# Editing a nanobody against a nuclear transport factor 2 family protein

This site asks a binder to reconcile oily and charged chemistry in a small space. Phenylalanines and leucines lie among arginines, acidic residues and serine-bearing loops, so a side chain that covers nonpolar surface may also land beside a charge or a backbone group in need of a partner. The target is a nuclear transport factor 2 family protein from Oscillospiraceae, possibly one domain of it, and the binder is a nanobody (VHH).

Target sequence: MHDILLAREKQFFVRVYTSDRSWLETVLHRDFLECGSSGRLFGREDTIQSLLALTGDRDITIYNYRCSALGPGCWLVNYMTGMGEDWYYRTSIWVGQAAPQLRFHQASRLVKRGMPTTY

Starting nanobody: EVQLAESGGGLVEPGGSLRLSCAASGRNFRRYVMGWGRQAPGKQRELVATINSIGKATYVDSVKGRFTISRDNAKNTVYLQMNSLKPEDTAVYYCNAALREGFILRIVSWGQGTQVTVSS

Predicted starting complex, target first:
Amino acid sequence: MHDILLAREKQFFVRVYTSDRSWLETVLHRDFLECGSSGRLFGREDTIQSLLALTGDRDITIYNYRCSALGPGCWLVNYMTGMGEDWYYRTSIWVGQAAPQLRFHQASRLVKRGMPTTY
Amino acid sequence: EVQLAESGGGLVEPGGSLRLSCAASGRNFRRYVMGWGRQAPGKQRELVATINSIGKATYVDSVKGRFTISRDNAKNTVYLQMNSLKPEDTAVYYCNAALREGFILRIVSWGQGTQVTVSS
Repeated sequence: MHDILLAREKQFFVRVYTSDRSWLETVLHRDFLECGSSGRLFGREDTIQSLLALTGDRDITIYNYRCSALGPGCWLVNYMTGMGEDWYYRTSIWVGQAAPQLRFHQASRLVKRGMPTTY
Repeated sequence: EVQLAESGGGLVEPGGSLRLSCAASGRNFRRYVMGWGRQAPGKQRELVATINSIGKATYVDSVKGRFTISRDNAKNTVYLQMNSLKPEDTAVYYCNAALREGFILRIVSWGQGTQVTVSS
């Protein structure tokens, strides 16, 4: 599960996946909710429409990836992304045993500038 | 809150070049993902290029190799260099600013637009 969910998190930054509405509907839970770095909440359809509108791949690297089982069919994913002085700590909750779906994602902008040394 | 003003549009012959400029007002220009969209007559507005805070650009296939987006963070300005222009590039071109929101980009502002017409 660790490597499968890492691949899923990376796919949200790659246009071949995010331009495919069928893929988005497969991986996003019906009750999906995202909290953005501004503190705004985005539901499943808002997220789908925004991802479909992207112009290309976002060259992003995942740092300090962790995947923890919280129980049967429930996983907590944590990682960091960023560039230059703008860094984000990210949390995802995935649910489902055979075909996990993304239930929740949050990106929080880190207060200190630059790449964090821990976590 | 960020206000955007485009300039540099005009009439050119096919194969010609234009350079669009977009002046941004307000604070924190470096945090925005900047971009250009266009709207041709009778069509929906489409994004054509984006540039992130460190200068990394993305393009739609129809303009790759012909258009170059760039930004000057010291001057709060975004540019679109358009080369090898074709009649199908005729549109109103709009500058935009976006913020990152988790997996998505939220466009928070559009400019008023500048007309580009490619005709003989």

All structures and binding changes here are computed by a model that judges predicted interfaces, and none is measured. Numbering is sequential along each chain rather than by an antibody scheme. Each step edits the template, meaning the best design so far, and is compared with it.

## Step 1: Phe103Leu

Phe103Leu leaves predicted binding about the same, and the template stays. In CDR3, the binder's Phe103 lies against target Phe12, Phe13, Glu34, Leu102 and His105. The smaller leucine loses target Phe13 and Leu102 but keeps the backbone hydrogen bonds to target Glu34 and Arg58, suggesting that this pocket does not require a ring.

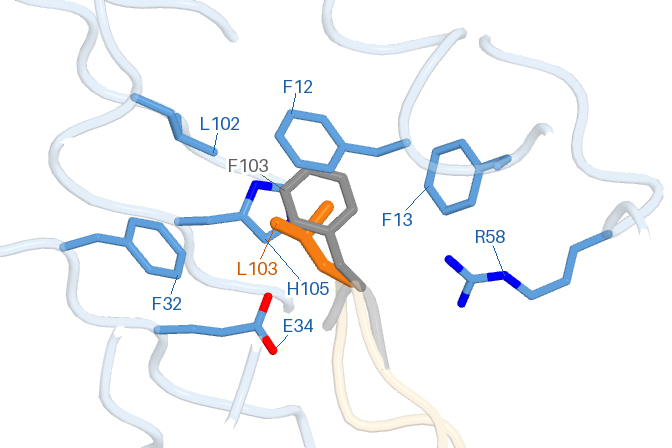
Phe103Leu near target Phe12, Phe13 and His105, with the old side chain gray, the new one orange and target residues blue. Dashes in these pictures mark polar contacts in a single prediction; only those that persist from model to model count as bonds in the text.

## Step 2: Lys56Arg/Arg100Lys/Gly102Leu

With Lys56Arg/Arg100Lys/Gly102Leu, the nanobody is far less likely to bind, by the model, and the edits are dropped. No reliable complex emerges. The first two edits conserve charge, whereas the third adds bulk where the CDR3 backbone hydrogen-bonds to target Arg90. Crowding there is plausible, though no edit is isolated.

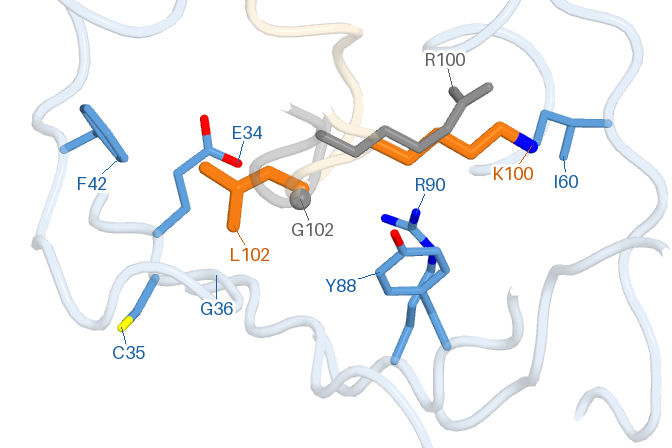
Gly102Leu and Arg100Lys with target Glu34, Tyr88 and Arg90.

## Step 3: Asn52Tyr

Asn52Tyr is predicted to strengthen binding and enters the template. In CDR2, the asparagine only grazes target Met83, while tyrosine rests against both Met83 and Arg58. Its broad ring probably covers surface that the short amide leaves open. Nearby, binder Thr50 gains a hydrogen bond to target Thr55, and framework Leu47 shifts from target Thr55 to Ala53.

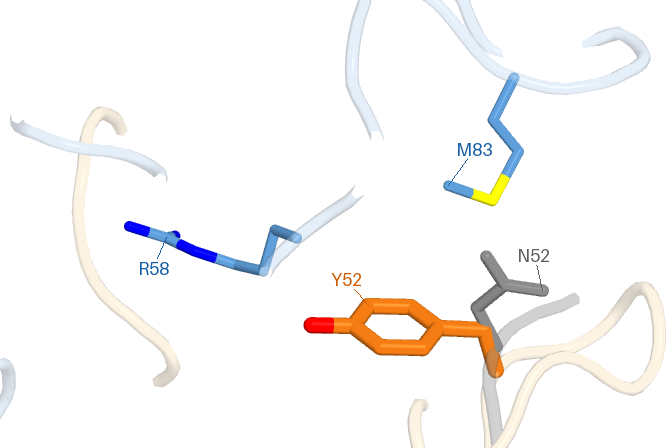
Asn52Tyr beside target Arg58 and Met83.

## Step 4: Tyr52Trp/Ile54Leu/Phe103Tyr

Predicted binding holds level under Tyr52Trp/Ile54Leu/Phe103Tyr, so the template is unchanged. Binder Trp52 retains target Arg58 but loses Met83, which binder Leu54 touches as the isoleucine does. The hydroxyl of binder Tyr103 adds hydrogen bonds to target Glu9, Ser92 and His105. These may merely repay the cost of stripping water from a polar group, or the edits may offset one another.

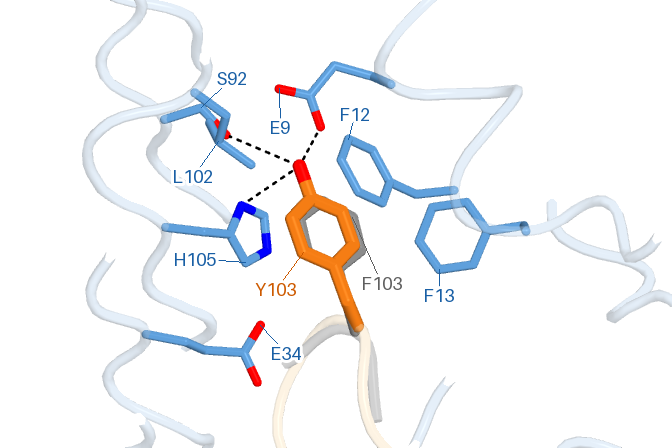
Phe103Tyr among target Glu9, Phe12, Ser92 and His105.

## Step 5: Leu105Ser

Leu105Ser is predicted to weaken binding sharply and is discarded. The CDR3 leucine leans on target Leu54, whereas the small, polar serine finds no lasting partner. Binder Tyr52 also loses target Met83, and binder Lys56 loses its salt bridge to target Asp59. The leucine pairing therefore appears to steady the wider interface.

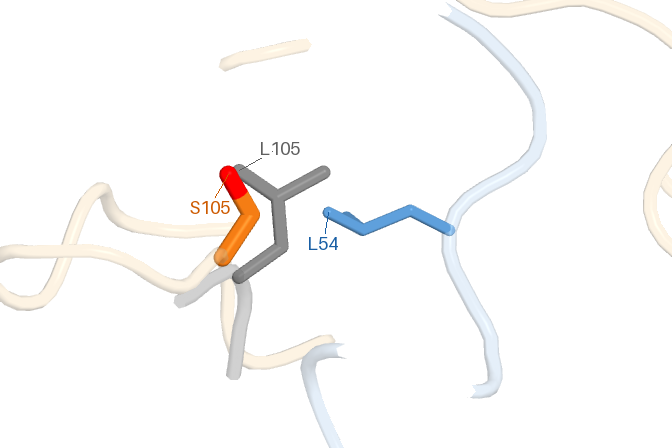
Leu105Ser opposite target Leu54.

## Step 6: Arg100Glu

Arg100Glu makes no clear difference to predicted binding and is not adopted here. The CDR3 arginine sits near the like-charged target Arg90, while glutamate forms a salt bridge with target Arg58. Both keep a backbone hydrogen bond to target Ser37. The charges look better matched, so the contacts do not explain the flat result.

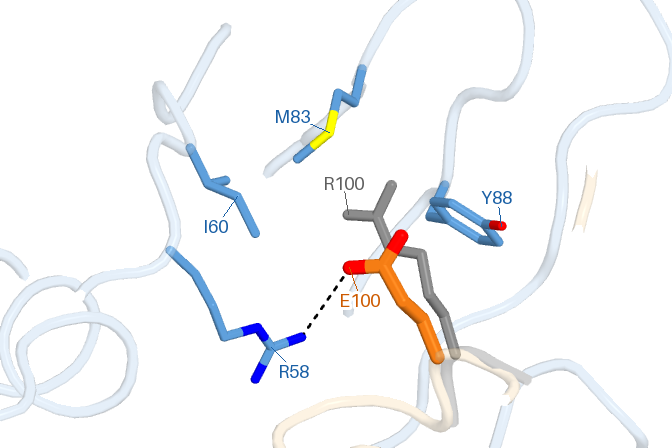
Arg100Glu with target Arg58, Ile60 and Tyr88.

## Step 7: Thr58Leu/Gly102Asp/Arg106Glu

The model rates Thr58Leu/Gly102Asp/Arg106Glu much less likely to bind, and the template stands. The variant has no dependable placement. Leucine lacks the hydroxyl with which binder Thr58 can bond to target Thr55, and aspartate brings bulk and charge to the glycine position near target Glu34. Any benefit from an acid facing target Arg40 at binder position 106 is hidden.

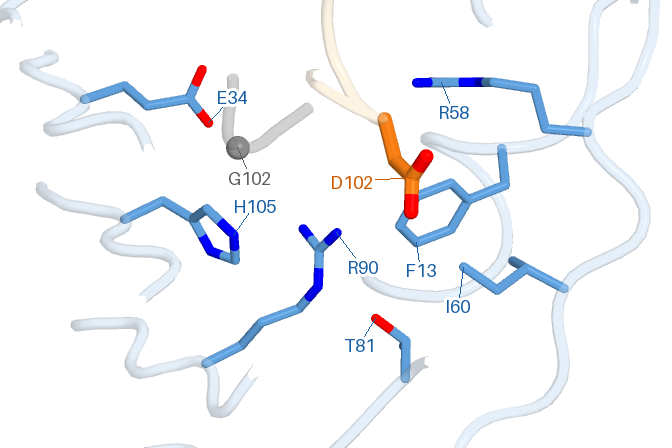
Gly102Asp, with the variant laid onto the earlier design's pose, near target Glu34, Arg58 and Arg90.

## Step 8: Thr58Ile/Gly102Pro/Ile104Val

Thr58Ile/Gly102Pro/Ile104Val is predicted to weaken binding severely and is set aside. The model cannot settle on a complex. Proline restricts the CDR3 backbone and removes its amide hydrogen, while valine shortens a side chain that reaches target Phe42, Thr47, Ser50 and Leu51. Binder position 58 also loses its hydroxyl, and any of these changes could contribute.

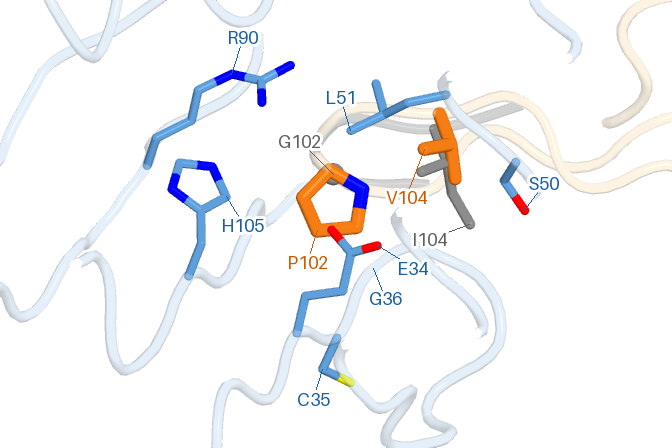
Gly102Pro and Ile104Val with target Glu34, Ser50, Leu51 and Arg90.

## Step 9: Arg31His/Lys56Leu/Arg106Tyr

After Arg31His/Lys56Leu/Arg106Tyr, the nanobody is about as likely to bind as before, by the model, and the edits are not kept. In CDR1, His31 stays against target Arg109 without the like-charge pairing. Binder Tyr106 keeps contact with target Arg40 and Phe42 and hydrogen-bonds to Arg40. Binder Leu56, however, trades the salt bridge with target Asp59 for contact with target Met83, so gains and losses may cancel.

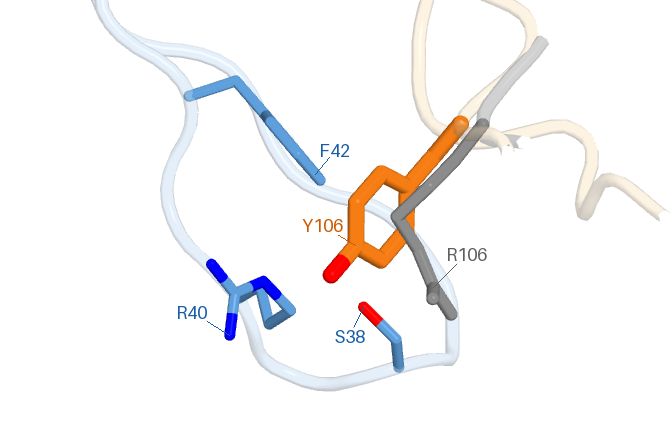
Arg106Tyr beside target Ser38, Arg40 and Phe42.

## Step 10: Ile54Leu/Glu101Gln/Gly102Asn

For Ile54Leu/Glu101Gln/Gly102Asn, predicted binding weakens greatly, and the template remains. No trustworthy pose is available to inspect. Ile54Leu is tolerated within step 4, which directs suspicion to CDR3. There, glutamine neutralizes a carboxylate that engages target Ser37 and Ser38, and asparagine adds a side chain in place of the glycine.

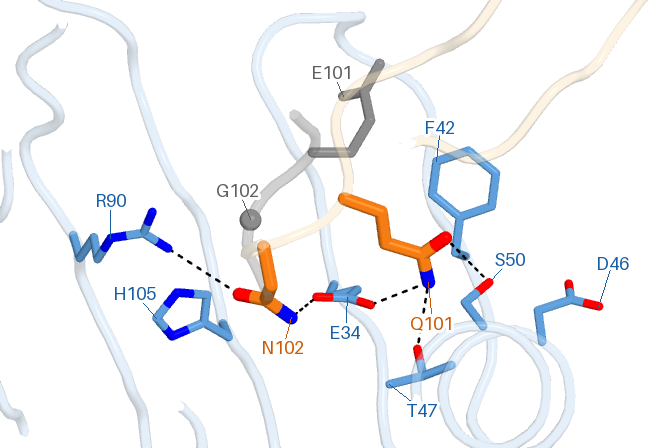
Glu101Gln and Gly102Asn with target Glu34, Phe42 and Arg90.

## Step 11: Glu101Leu

Glu101Leu alone leaves the nanobody far less likely to bind, by the model, and is rejected. The variant cannot be placed with confidence. The glutamate lies against target Gly36 and Phe42 and hydrogen-bonds to the backbone of target Ser37 and Ser38 and to the Ser38 hydroxyl. Leucine's side chain can make none of these bonds, suggesting that the carboxylate anchors CDR3.

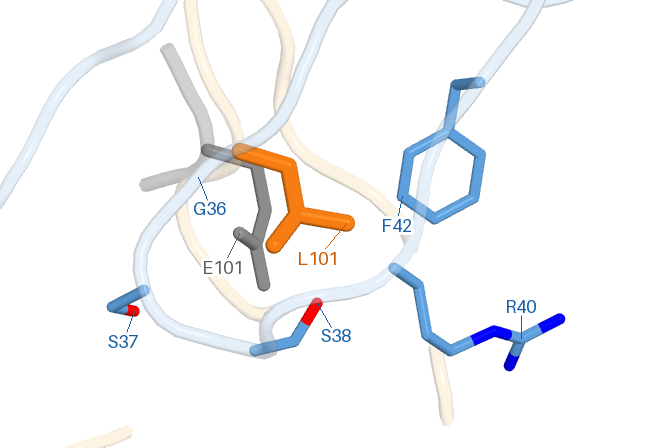
Glu101Leu at target Gly36, Ser37, Ser38 and Phe42.

## Step 12: Tyr59Thr/Gly102Leu/Phe103Gln

Tyr59Thr/Gly102Leu/Phe103Gln is predicted to weaken binding drastically and goes no further. The pose is again uncertain. Binder Tyr59 only brushes target Thr55, while Gln103 would put an amide into a largely nonpolar pocket. As in every variant lacking binder Gly102, other edits accompany the loss, so the case for glycine is consistent but indirect.

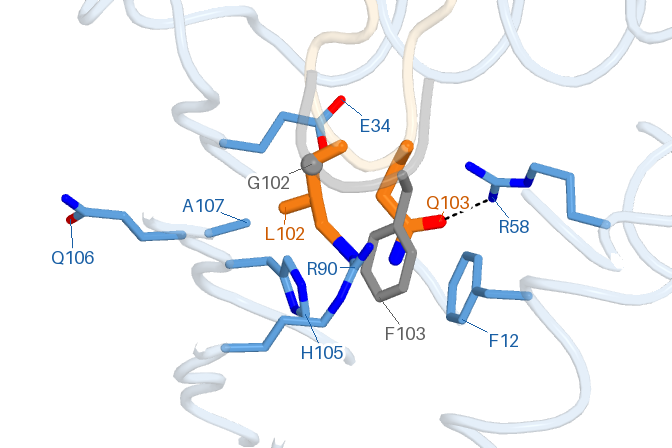
Phe103Gln and Gly102Leu with target Phe12, Glu34, Arg90 and His105.

## Step 13: Lys56Arg

Lys56Arg has little effect on predicted binding, and lysine stays. In place of the salt bridge to target Asp59, the CDR2 arginine hydrogen-bonds to the backbone of target Asp57 and lies along target Arg58 and Asp59. The exchange appears even, making this edit an unlikely cause of the loss in step 2.

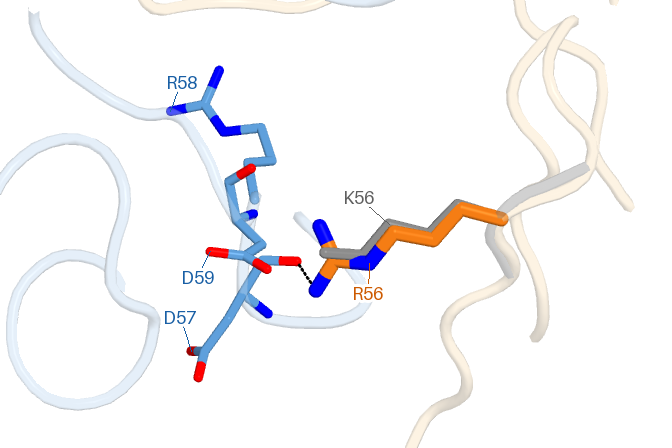
Lys56Arg along target Asp57, Arg58 and Asp59.

## Step 14: Arg106Gly

With Arg106Gly, the nanobody is more likely to bind, by the model, and this variant becomes the template. The CDR3 arginine presses on target Phe42 and the like-charged Arg40, whereas glycine hardly reaches Arg40. Binder Glu101 gains backbone hydrogen bonding to target Ser37, as does binder Thr58 to target Thr55. Relief of repulsion may help, but uncharged tyrosine brings no net gain in step 9, so added room or flexibility may also matter.

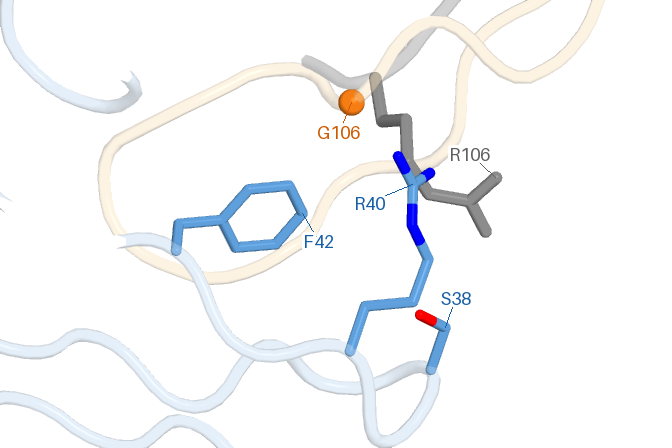
Arg106Gly near target Ser38, Arg40 and Phe42.

## Step 15: Ile54Gly/Arg100Glu/Phe103Met

Ile54Gly/Arg100Glu/Phe103Met is predicted to strengthen binding, and all three edits join the template. Binder Ile54 has no stable contact by now, and glycine only skims target Met83. Binder Glu100 forms a salt bridge with target Arg58 and touches Ile60. The flexible Met103 gives up target Phe13 but keeps Phe12, Leu102, His105 and its backbone bonds.

Elsewhere, binder Arg31 gains a salt bridge to target Asp86 and binder Tyr52 reaches target Asp59, while binder Ile104 loses target Leu51. Arg100Glu alone is neutral on an earlier template, and the gain cannot be assigned to any one edit.

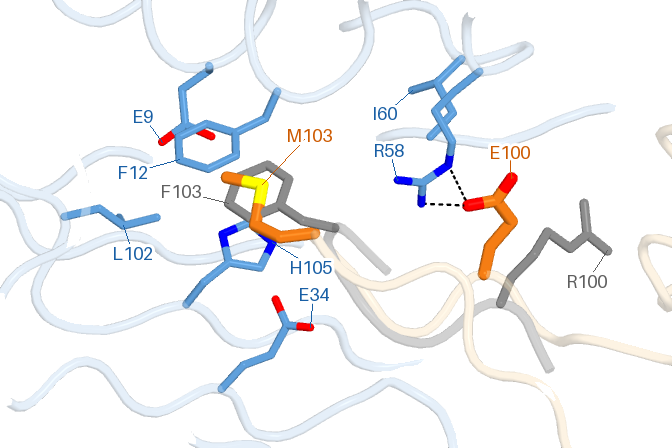
Phe103Met and Arg100Glu with target Phe12, Arg58, Ile60 and His105.

## Step 16: Lys56Ile

Lys56Ile is predicted to weaken binding and is not retained. The lysine lies against target Asp59, which the shorter, branched isoleucine scarcely meets. The binder's Arg31 and Glu100 lose their salt bridges, and its Tyr52 loses target Asp59. A long, basic side chain may help seat CDR2, although leucine is tolerated alongside the other edits of step 9.

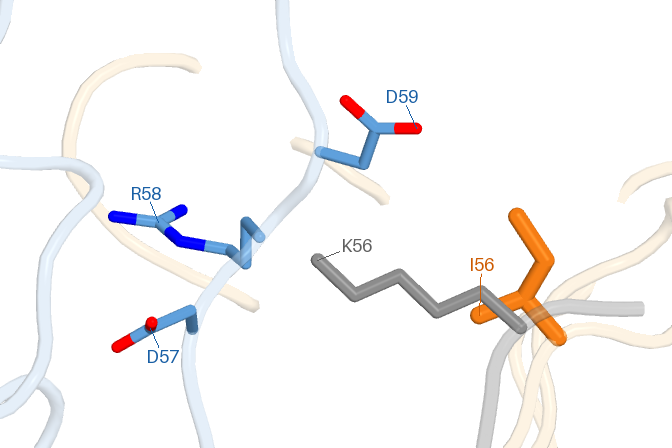
Lys56Ile next to target Asp57, Arg58 and Asp59.

## The resulting design

The best design comes from step 15 and carries Asn52Tyr/Ile54Gly/Arg100Glu/Phe103Met/Arg106Gly. By the model, it is far more likely to bind than the starting nanobody, and its interface is predicted with confidence.

Final sequence: EVQLAESGGGLVEPGGSLRLSCAASGRNFRRYVMGWGRQAPGKQRELVATIYSGGKATYVDSVKGRFTISRDNAKNTVYLQMNSLKPEDTAVYYCNAALEEGMILGIVSWGQGTQVTVSS

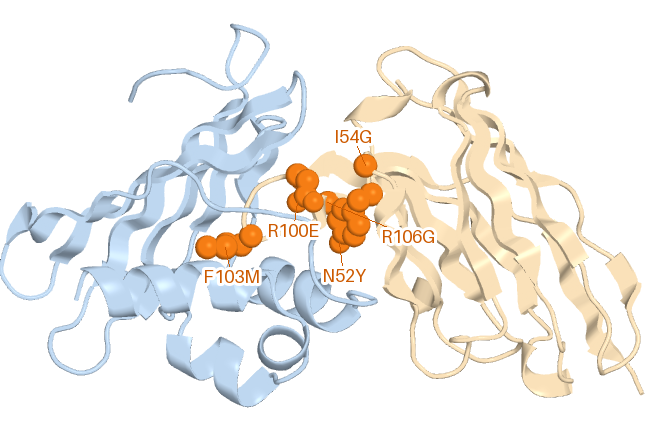
The final complex, with the target pale blue, the binder pale orange and side chains that differ from the start as orange spheres.

## What this target wants from a binder

The predictions favor an interface carried by binder positions 101 to 105 in CDR3. Single edits give the clearest support to Glu101, which bonds to the target's Ser37–Ser38 loop and finally pairs with its Arg40, and to Leu105, which covers target Leu54. Glycine is the safest choice at 102, where the backbone meets target Arg58 and Arg90. Position 103 accepts several large, mostly nonpolar side chains against target Phe12 and His105. Ile104 lies on target Phe42 and Ser50, though it is never edited alone.

Around this core, the model prefers tyrosine to asparagine at binder position 52, against target Arg58, and glycine to arginine at 106, near target Arg40. Lysine or arginine suits binder position 56, beside target Asp59. Binder Glu100 complements target Arg58, but its predicted benefit appears only in combination.

The predictions argue against a nonpolar residue at binder position 101, a small polar one at 105, isoleucine at 56 and, less directly, any side chain at 102. Extra hydrogen bonds or salt bridges do not by themselves ensure stronger predicted binding.